User: An aspartate on a helix of my target sits amid the side chains of a nanobody. The target is a ubiquitin-like domain-containing protein from Tulasnella calospora MUT 4182, possibly just one domain of it.

Target sequence: MSDFKLIVTDKLGRQVTVTANPSTTVDQLKELVADKTGLSGPEIILGKKNTYVIYSNGTATLSNYKIDERTPLFMRQ

Starting nanobody: QVQLVESGGGVVQPGRSLRLSCAASGSISGVRVMGWYRQAPGKQRELVASIYVGVNLPNYADSVKGRFTISRDNSKNTMYLQMNSLKPEDTAVYYCYARETVRLSFGNVEYYYYWGQGTQVTVSS

Modelled complex:
């Protein structure tokens, strides 16, 4: 299973890059982002950039949500 | 101030198992990652395994995948490395580490590392 990079952007246009794989869960992805930003992982809300899609199921994997290296992500608190 | 105490090292024959423990104490609330590095004589220190303490997200060096398992007991602030199918090339001093993440600003963090004293693992026929 191959790792890939994801770019996560906040409402101010700030970006962080994290490395994940298809088996990574949404809760795990939040913690990777939290580690790079200093935020609290459970308080992060992740969604698909430029859409209204929110990835709300913390135990779902990236593959469950069809998130891959081409999926632009946004975050908010 | 984070203090780490390793245990469980020893001398074993190839194919056998060992379990390393790392007990953490002190001001550990800012620690997001714990794990193990190892250093064999004449080689650079290398990452063996790590885990994000807030979630079950382990990471392993390719050379140990499928043989080693990192885990954490939340109730004891203790991390474990189960080392199965040991090989002579696993011989090294194993160091427990903890990494604290301190936010300076969004996307700008500092990482502070704390290290144990090391425990020797020797795999020899």
């Amino acid at each position: 299973m191959s790792d890939f990079k994801l770019i996560v952007t906040d409402k101010l246009g700030r970006q962080v890059t994290v490395t994940a794989n298809p088996s990574t869960t949404v809760d795990q992805l939040k913690e990777l982002v939290a580690d790079k930003t200093g935020l609290s992982g459970p308080e992060i809300i992740l969604g698909k950039k430029n859409t209204y899609v929110i990835y709300s199921n913390g135990t779902a994997t990236l593959s469950n949500y069809k998130i891959d290296e081409r999926t632009p992500l946004f975050m908010r608190q | 101030q984070v203090q780490l105490v390793e245990s469980g090292g020893g001398v074993v024959q190839p194919g056998r198992s060992l379990r390393l423990s790392c007990a953490a104490s002190g001001s550990i609330s800012g620690v997001r990652v714990m794990g193990w590095y190892r250093q064999a004589p004449g080689k650079q220190r290398e990452l063996v395994a790590s885990i994000y303490v807030g979630v079950n997200l382990p990471n392993y060096a390719d050379s140990v995948k499928g043989r080693f398992t990192i885990s954490r007991d939340n109730s004891k602030n203790t991390m474990y490395l189960q080392m199965n199918s040991l090989k002579p090339e696993d011989t090294a001093v194993y160091y427990c580490y903890a990494r604290e993440t301190v936010r300076l600003s969004f996307g700008n963090v500092e990482y502070y590392y704390y290290w144990g004293q090391g425990t020797q693992v020797t795999v020899s026929s």

How do the two fit together?

Model: That aspartate is the target's Asp35. The nanobody, numbered sequentially along its chain, reaches it with Arg32 from CDR1, Tyr52 from CDR2, and Arg99 and Thr101 from CDR3. CDR2 lies along the helix, while CDR3 extends over the following loop toward the strands. All structures and binding effects here are computed estimates that experiments would have to confirm. Each design is compared with the template, the best sequence so far.

User: The binder's Val109, in CDR3, only grazes the target from Asp35 to Gly38. What does Val109Tyr do?

Model: Computed binding goes down. Tyrosine rests against the target's Lys36, and the binder's Tyr111 gains a hydrogen bond to Asp35, so the contacts do not explain the drop.

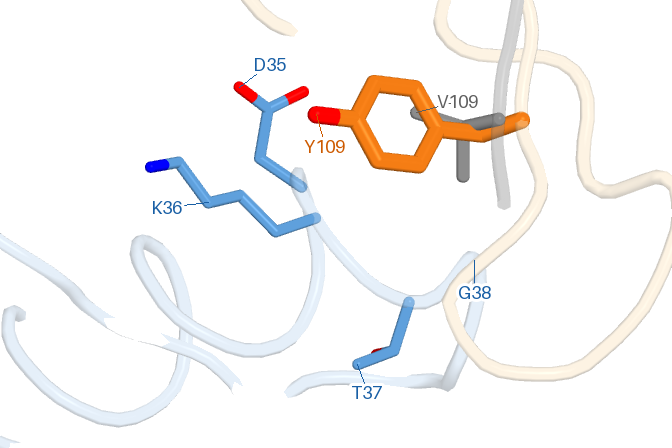
Val109Tyr beside target Asp35, Lys36, Thr37 and Gly38, with the old side chain gray, the new one orange and target residues blue. Throughout, dashed lines are the polar contacts of just the one model drawn; the discussion ignores those that don't recur across predictions.

User: And Val109Trp, in place of the same lightly touching valine?

Model: It is predicted to impair binding. Tryptophan lies against target Lys36 and Thr37, and binder Tyr111 meets Asp35, but binder Asn56 loses its backbone hydrogen bond to target Gln28. A large ring here may disturb the fit more than it adds.

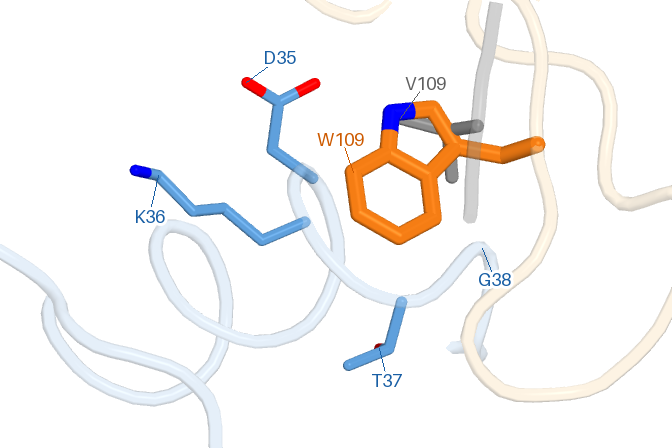
Val109Trp with target Asp35, Lys36, Thr37 and Gly38.

User: In CDR2, the binder's Leu57 leans on Gln28 and Leu32 of the target helix. What about Leu57Tyr?

Model: Predicted affinity is about the same, so leucine stays. Tyrosine keeps both partners and reaches target Thr24, with a hydrogen bond. That bond may simply replace one to water.

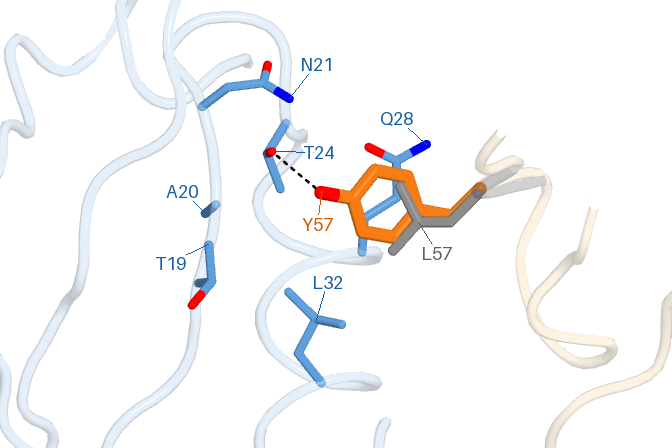
Leu57Tyr near target Thr24, Gln28 and Leu32.

User: The binder's Thr101, in CDR3, hydrogen-bonds to target Asp35. How does Thr101Arg fare?

Model: Predicted affinity decreases, and the complex can no longer be modelled reliably. Arginine suits an aspartate in principle, but it is probably too long for a spot where a short hydroxyl-bearing side chain already reaches.

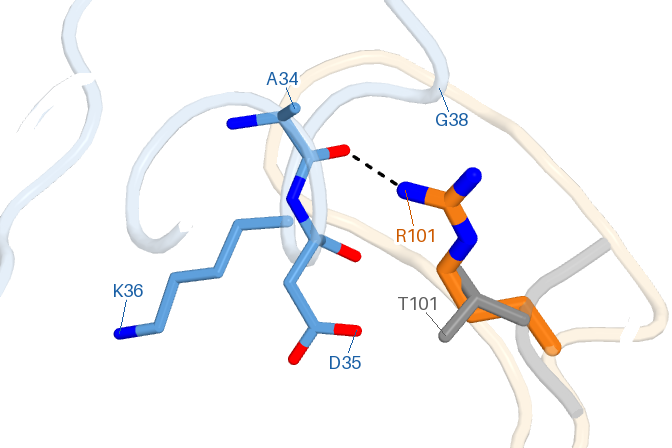
Thr101Arg with target Ala34, Asp35, Lys36 and Gly38.

User: What happens with Leu57Gly, where leucine covers target Gln28 and Leu32?

Model: Computed binding goes down sharply, and the nanobody's placement becomes uncertain. Glycine has no side chain to cover Leu32, and it may also loosen CDR2.

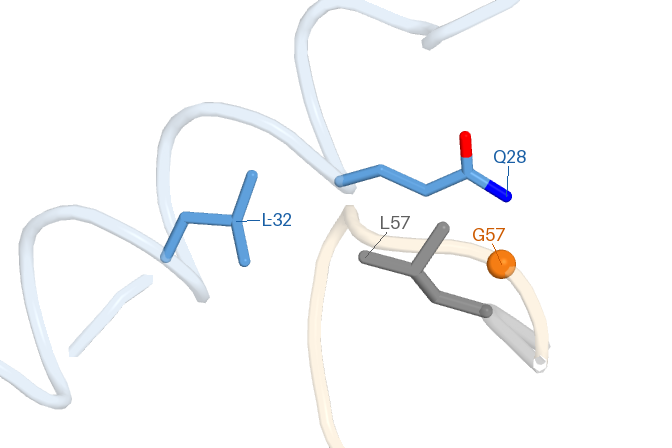
Leu57Gly overlaid on the template's pose, with target Gln28 and Leu32.

User: Thr101Tyr swaps the threonine bonded to target Asp35 for another hydroxyl-bearing residue. What is the result?

Model: The edit is predicted to impair binding. Tyrosine touches target Gly38 and makes no bond to Asp35. The binder's Arg32 also loses its close contact with Asp35, and Asn56 its backbone bond to Gln28. As with arginine, the side chain seems too long for the job.

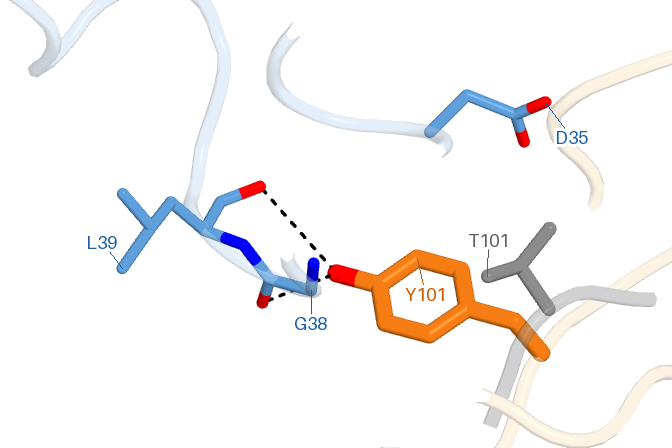
Thr101Tyr with target Asp35, Gly38 and Leu39.

User: The binder's Arg99, in CDR3, forms a salt bridge with target Asp35. What does Arg99Lys do?

Model: Predicted affinity decreases. Lysine keeps the bridge, and binder Arg32 even gains contact with target Gly38, including a hydrogen bond to its backbone. The contacts leave the loss unexplained, though arginine's flat, branched tip may hold a carboxylate better.

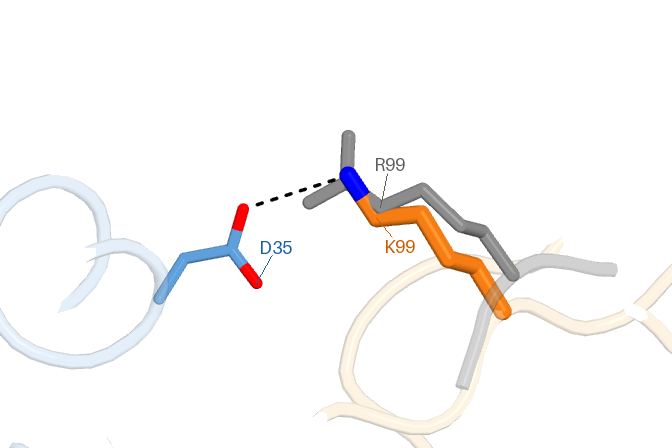
Arg99Lys with target Asp35.

User: How about Leu57Ile, an isomer of the leucine resting on target Gln28 and Leu32?

Model: Computed binding goes down, and no dependable arrangement of the complex emerges. Isoleucine branches right next to the backbone, unlike leucine and tyrosine, so shape probably matters here as well as hydrophobicity.

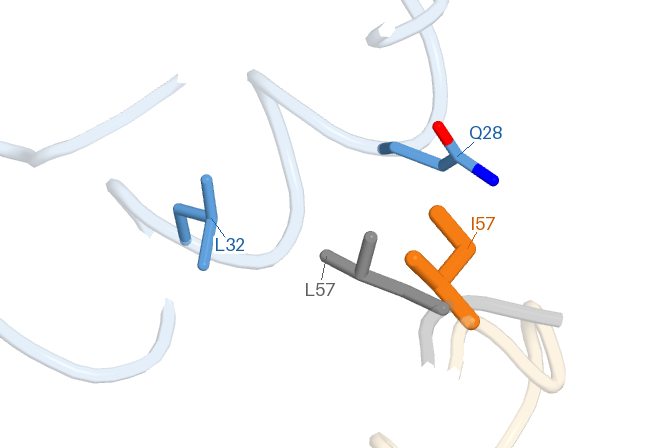
Leu57Ile overlaid on the template's pose, with target Gln28 and Leu32.

User: The binder's Tyr52, in CDR2, lies against target Glu31, Leu32 and Asp35 and hydrogen-bonds to Asp35. What about Tyr52Phe?

Model: Predicted affinity decreases steeply, leaving the binding geometry in doubt. Only the hydroxyl is removed, which suggests that its bond to Asp35 is an anchor. A bare ring would cover the carboxylate without offering it a partner.

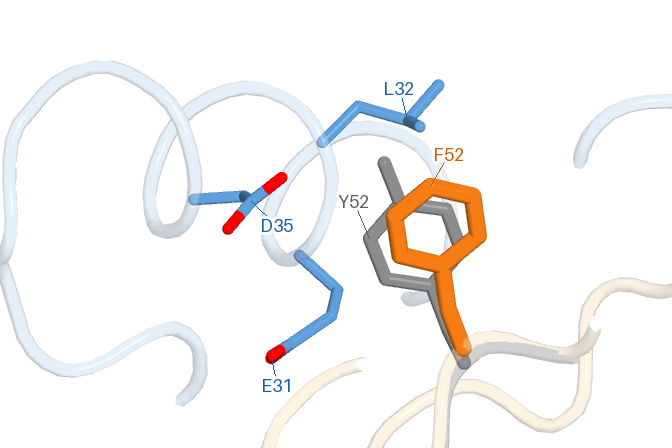
Tyr52Phe overlaid on the template's pose, with target Glu31, Leu32 and Asp35.

User: The binder's Arg103, in CDR3, touches Gly38 in the target's loop. How does Arg103Ala fare?

Model: Computed binding goes up, and this design becomes the template. Alanine still touches Gly38, although binder Asn56 loses its backbone bond to target Gln28. The arginine has no salt bridge to the target, so a methyl group may give the useful contact without the cost of confining a long, charged chain.

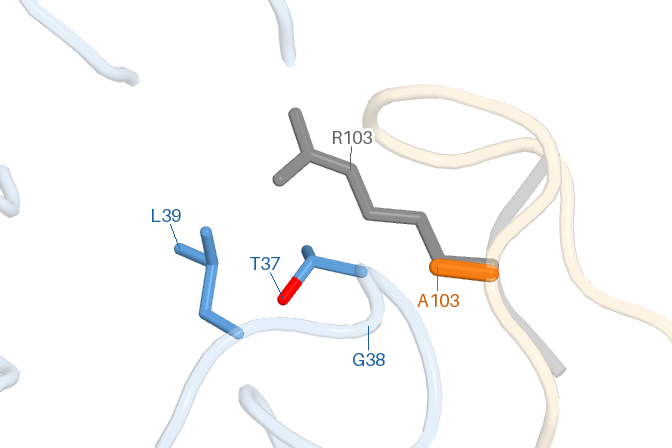
Arg103Ala with target Thr37, Gly38 and Leu39.

User: On that template, what does Leu57Asn do to the leucine's contact with target Gln28 and Leu32?

Model: It is predicted to impair binding severely, and the model finds no trustworthy placement. Asparagine resembles leucine in outline, but its polar amide is probably a poor cover for Leu32. Tyrosine, which is tolerated, offers a broad nonpolar face.

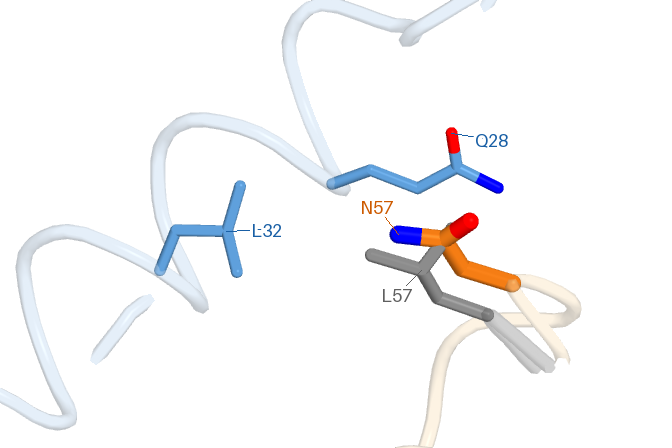
Leu57Asn overlaid on the template's pose, with target Gln28 and Leu32.

User: In this template, the binder's Tyr111, in CDR3, hydrogen-bonds to the backbone of target Asp35. What about Tyr111Trp?

Model: Predicted affinity decreases. Tryptophan only brushes Asp35, binder Ala103 leaves target Gly38, and binder Gly107 loses its backbone bond to target Thr37. The tyrosine hydroxyl may help hold CDR3 in position.

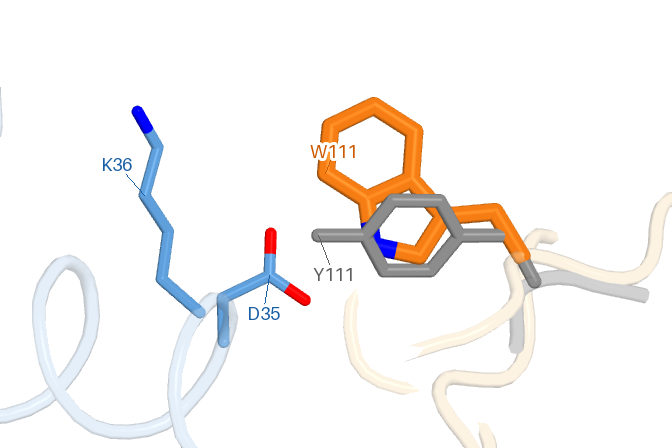
Tyr111Trp with target Asp35 and Lys36.

User: That Gly107 in CDR3 bonds to target Thr37 backbone to backbone. What happens with Gly107Leu?

Model: The edit is predicted to improve binding, and it joins Arg103Ala in the template. Leucine settles against Thr37 at the end of the target helix and Val16 on a neighboring strand. It probably buries nonpolar surface that glycine leaves open.

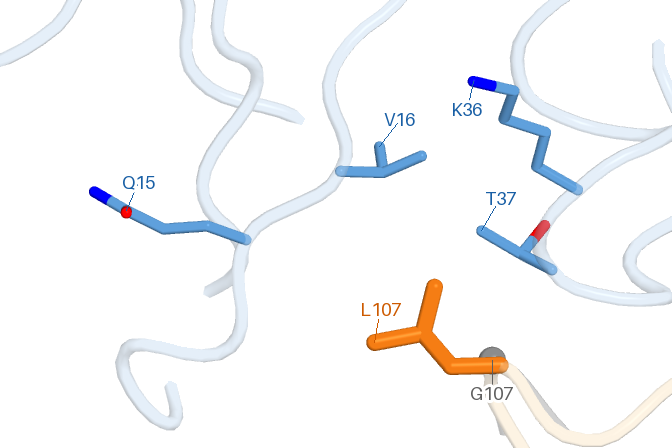
Gly107Leu with target Gln15, Val16, Lys36 and Thr37.

User: With leucine now against target Val16 and Thr37, what does Leu107Asn do?

Model: Computed binding goes down. Asparagine hydrogen-bonds to the backbone of target Gln15, its own backbone bonds to Thr37, and binder Val109 moves against Thr37. These polar bonds apparently do not make up for the lost nonpolar contact with Val16.

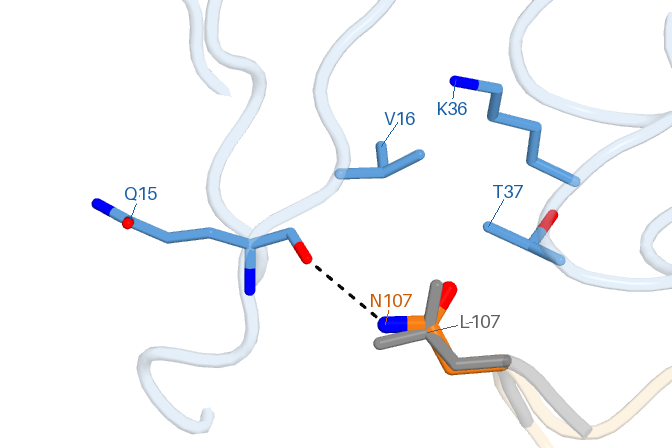
Leu107Asn with target Gln15, Val16, Lys36 and Thr37.

User: And Leu107Ser, at the same Val16 and Thr37 contact?

Model: Predicted affinity decreases. Serine only skims target Val16, Lys36 and Thr37. Binder Val109 gains contact with Thr37, but binder Phe106 loses target Leu39. Glycine, asparagine and serine all trail leucine, which points to a need for nonpolar bulk.

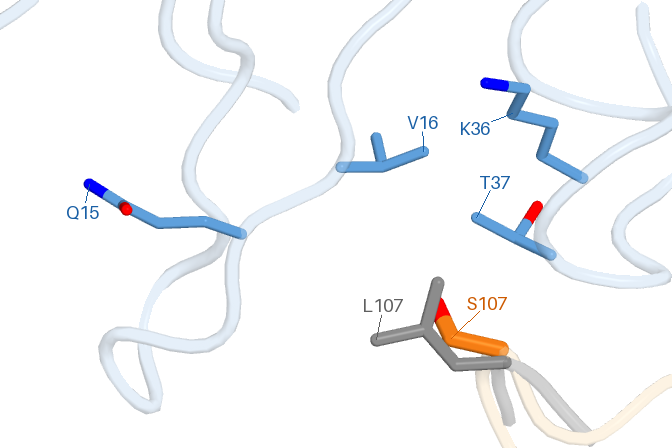
Leu107Ser with target Gln15, Val16, Lys36 and Thr37.

User: Tyr111Pro replaces the tyrosine bonded to the backbone of target Asp35. How does it fare?

Model: It is predicted to impair binding. Proline makes no lasting target contact, and the nanobody shifts. Thr101 gives up its bond to target Asp35 and touches Gly38, Ala103 leaves Gly38, and Phe106 leaves Leu39, while Arg32 gains closer contact with Glu31. Like tryptophan, proline lacks the hydroxyl, and it may also distort CDR3.

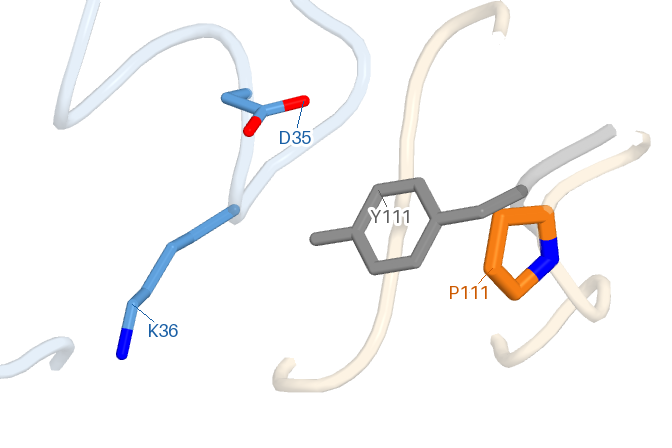
Tyr111Pro with target Asp35 and Lys36.

User: The binder's Gly54, in CDR2, has no persistent contact with the target. What about Gly54Arg?

Model: Predicted affinity increases, so the template takes this edit too. Arginine forms a salt bridge with target Glu31 and lies along that residue, Gly41 and Pro42. The binder's Arg32 also nestles against Glu31, and Thr101 against Asp35. A long, positive side chain likely suits this spot because it can both reach the acid and cover nearby surface.

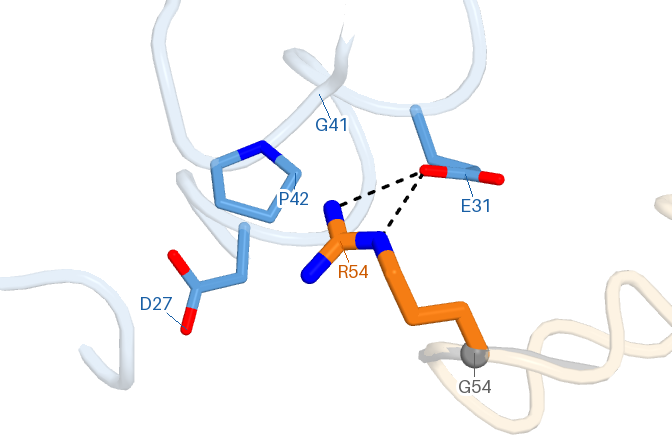
Gly54Arg with target Asp27, Glu31, Gly41 and Pro42.

User: The binder's Phe106, in CDR3, sits among target Arg14, Thr37, Leu39 and Met75. What does Phe106Trp do?

Model: Computed binding is essentially unchanged, and phenylalanine stays. Tryptophan meets the same residues, but binder Leu107 loses both its side-chain contact and the backbone bond it has with target Thr37 in this template. Any benefit of the larger ring may be offset by displacing its neighbor.

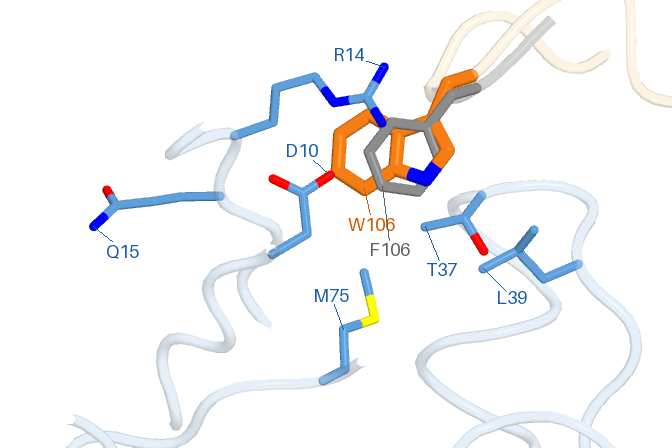
Phe106Trp with target Asp10, Arg14, Gln15, Thr37, Leu39 and Met75.

User: Which design comes out best overall?

Model: The one carrying Gly54Arg/Arg103Ala/Gly107Leu. Its predicted affinity is far above that of the starting nanobody, and its interface is modelled with confidence.

Final sequence: QVQLVESGGGVVQPGRSLRLSCAASGSISGVRVMGWYRQAPGKQRELVASIYVRVNLPNYADSVKGRFTISRDNSKNTMYLQMNSLKPEDTAVYYCYARETVALSFLNVEYYYYWGQGTQVTVSS

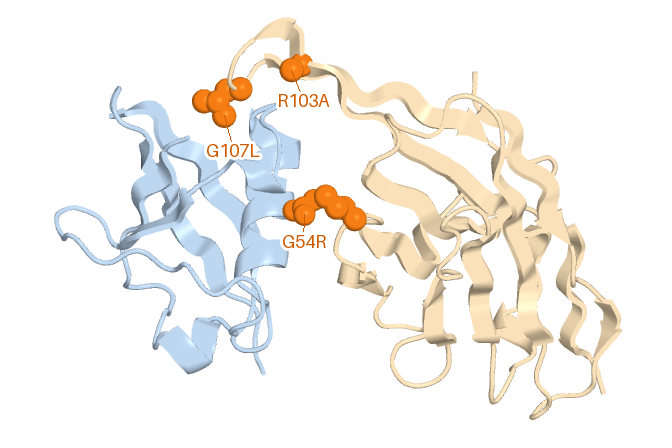
The final complex, with the target pale blue, the binder pale orange, and the side chains of Gly54Arg/Arg103Ala/Gly107Leu as orange spheres.

User: So what does this target want from a binder?

Model: The predictions favor surrounding the acidic face of its helix with well-placed hydrogen-bond donors and positive charges. Target Asp35 takes hydroxyls from the binder's Tyr52 and Thr101, salt bridges from Arg99 and Arg32, and a bond to its backbone from Tyr111. Target Glu31 pairs with Arg32 and Arg54.

On either side, they favor nonpolar cover: leucine, or equally tyrosine, at binder position 57 over target Gln28 and Leu32; an aromatic ring at 106 among Arg14, Thr37, Leu39 and Met75; and leucine at 107 against Val16 and Thr37. Beside target Gly38, a small alanine at 103 is preferred to arginine.

Above all, they argue against removing the Tyr52 hydroxyl or putting glycine or asparagine at 57. They also disfavor isoleucine at 57, lysine at 99, long side chains at 101, small or polar ones at 107, large rings at 109, and tryptophan or proline at 111.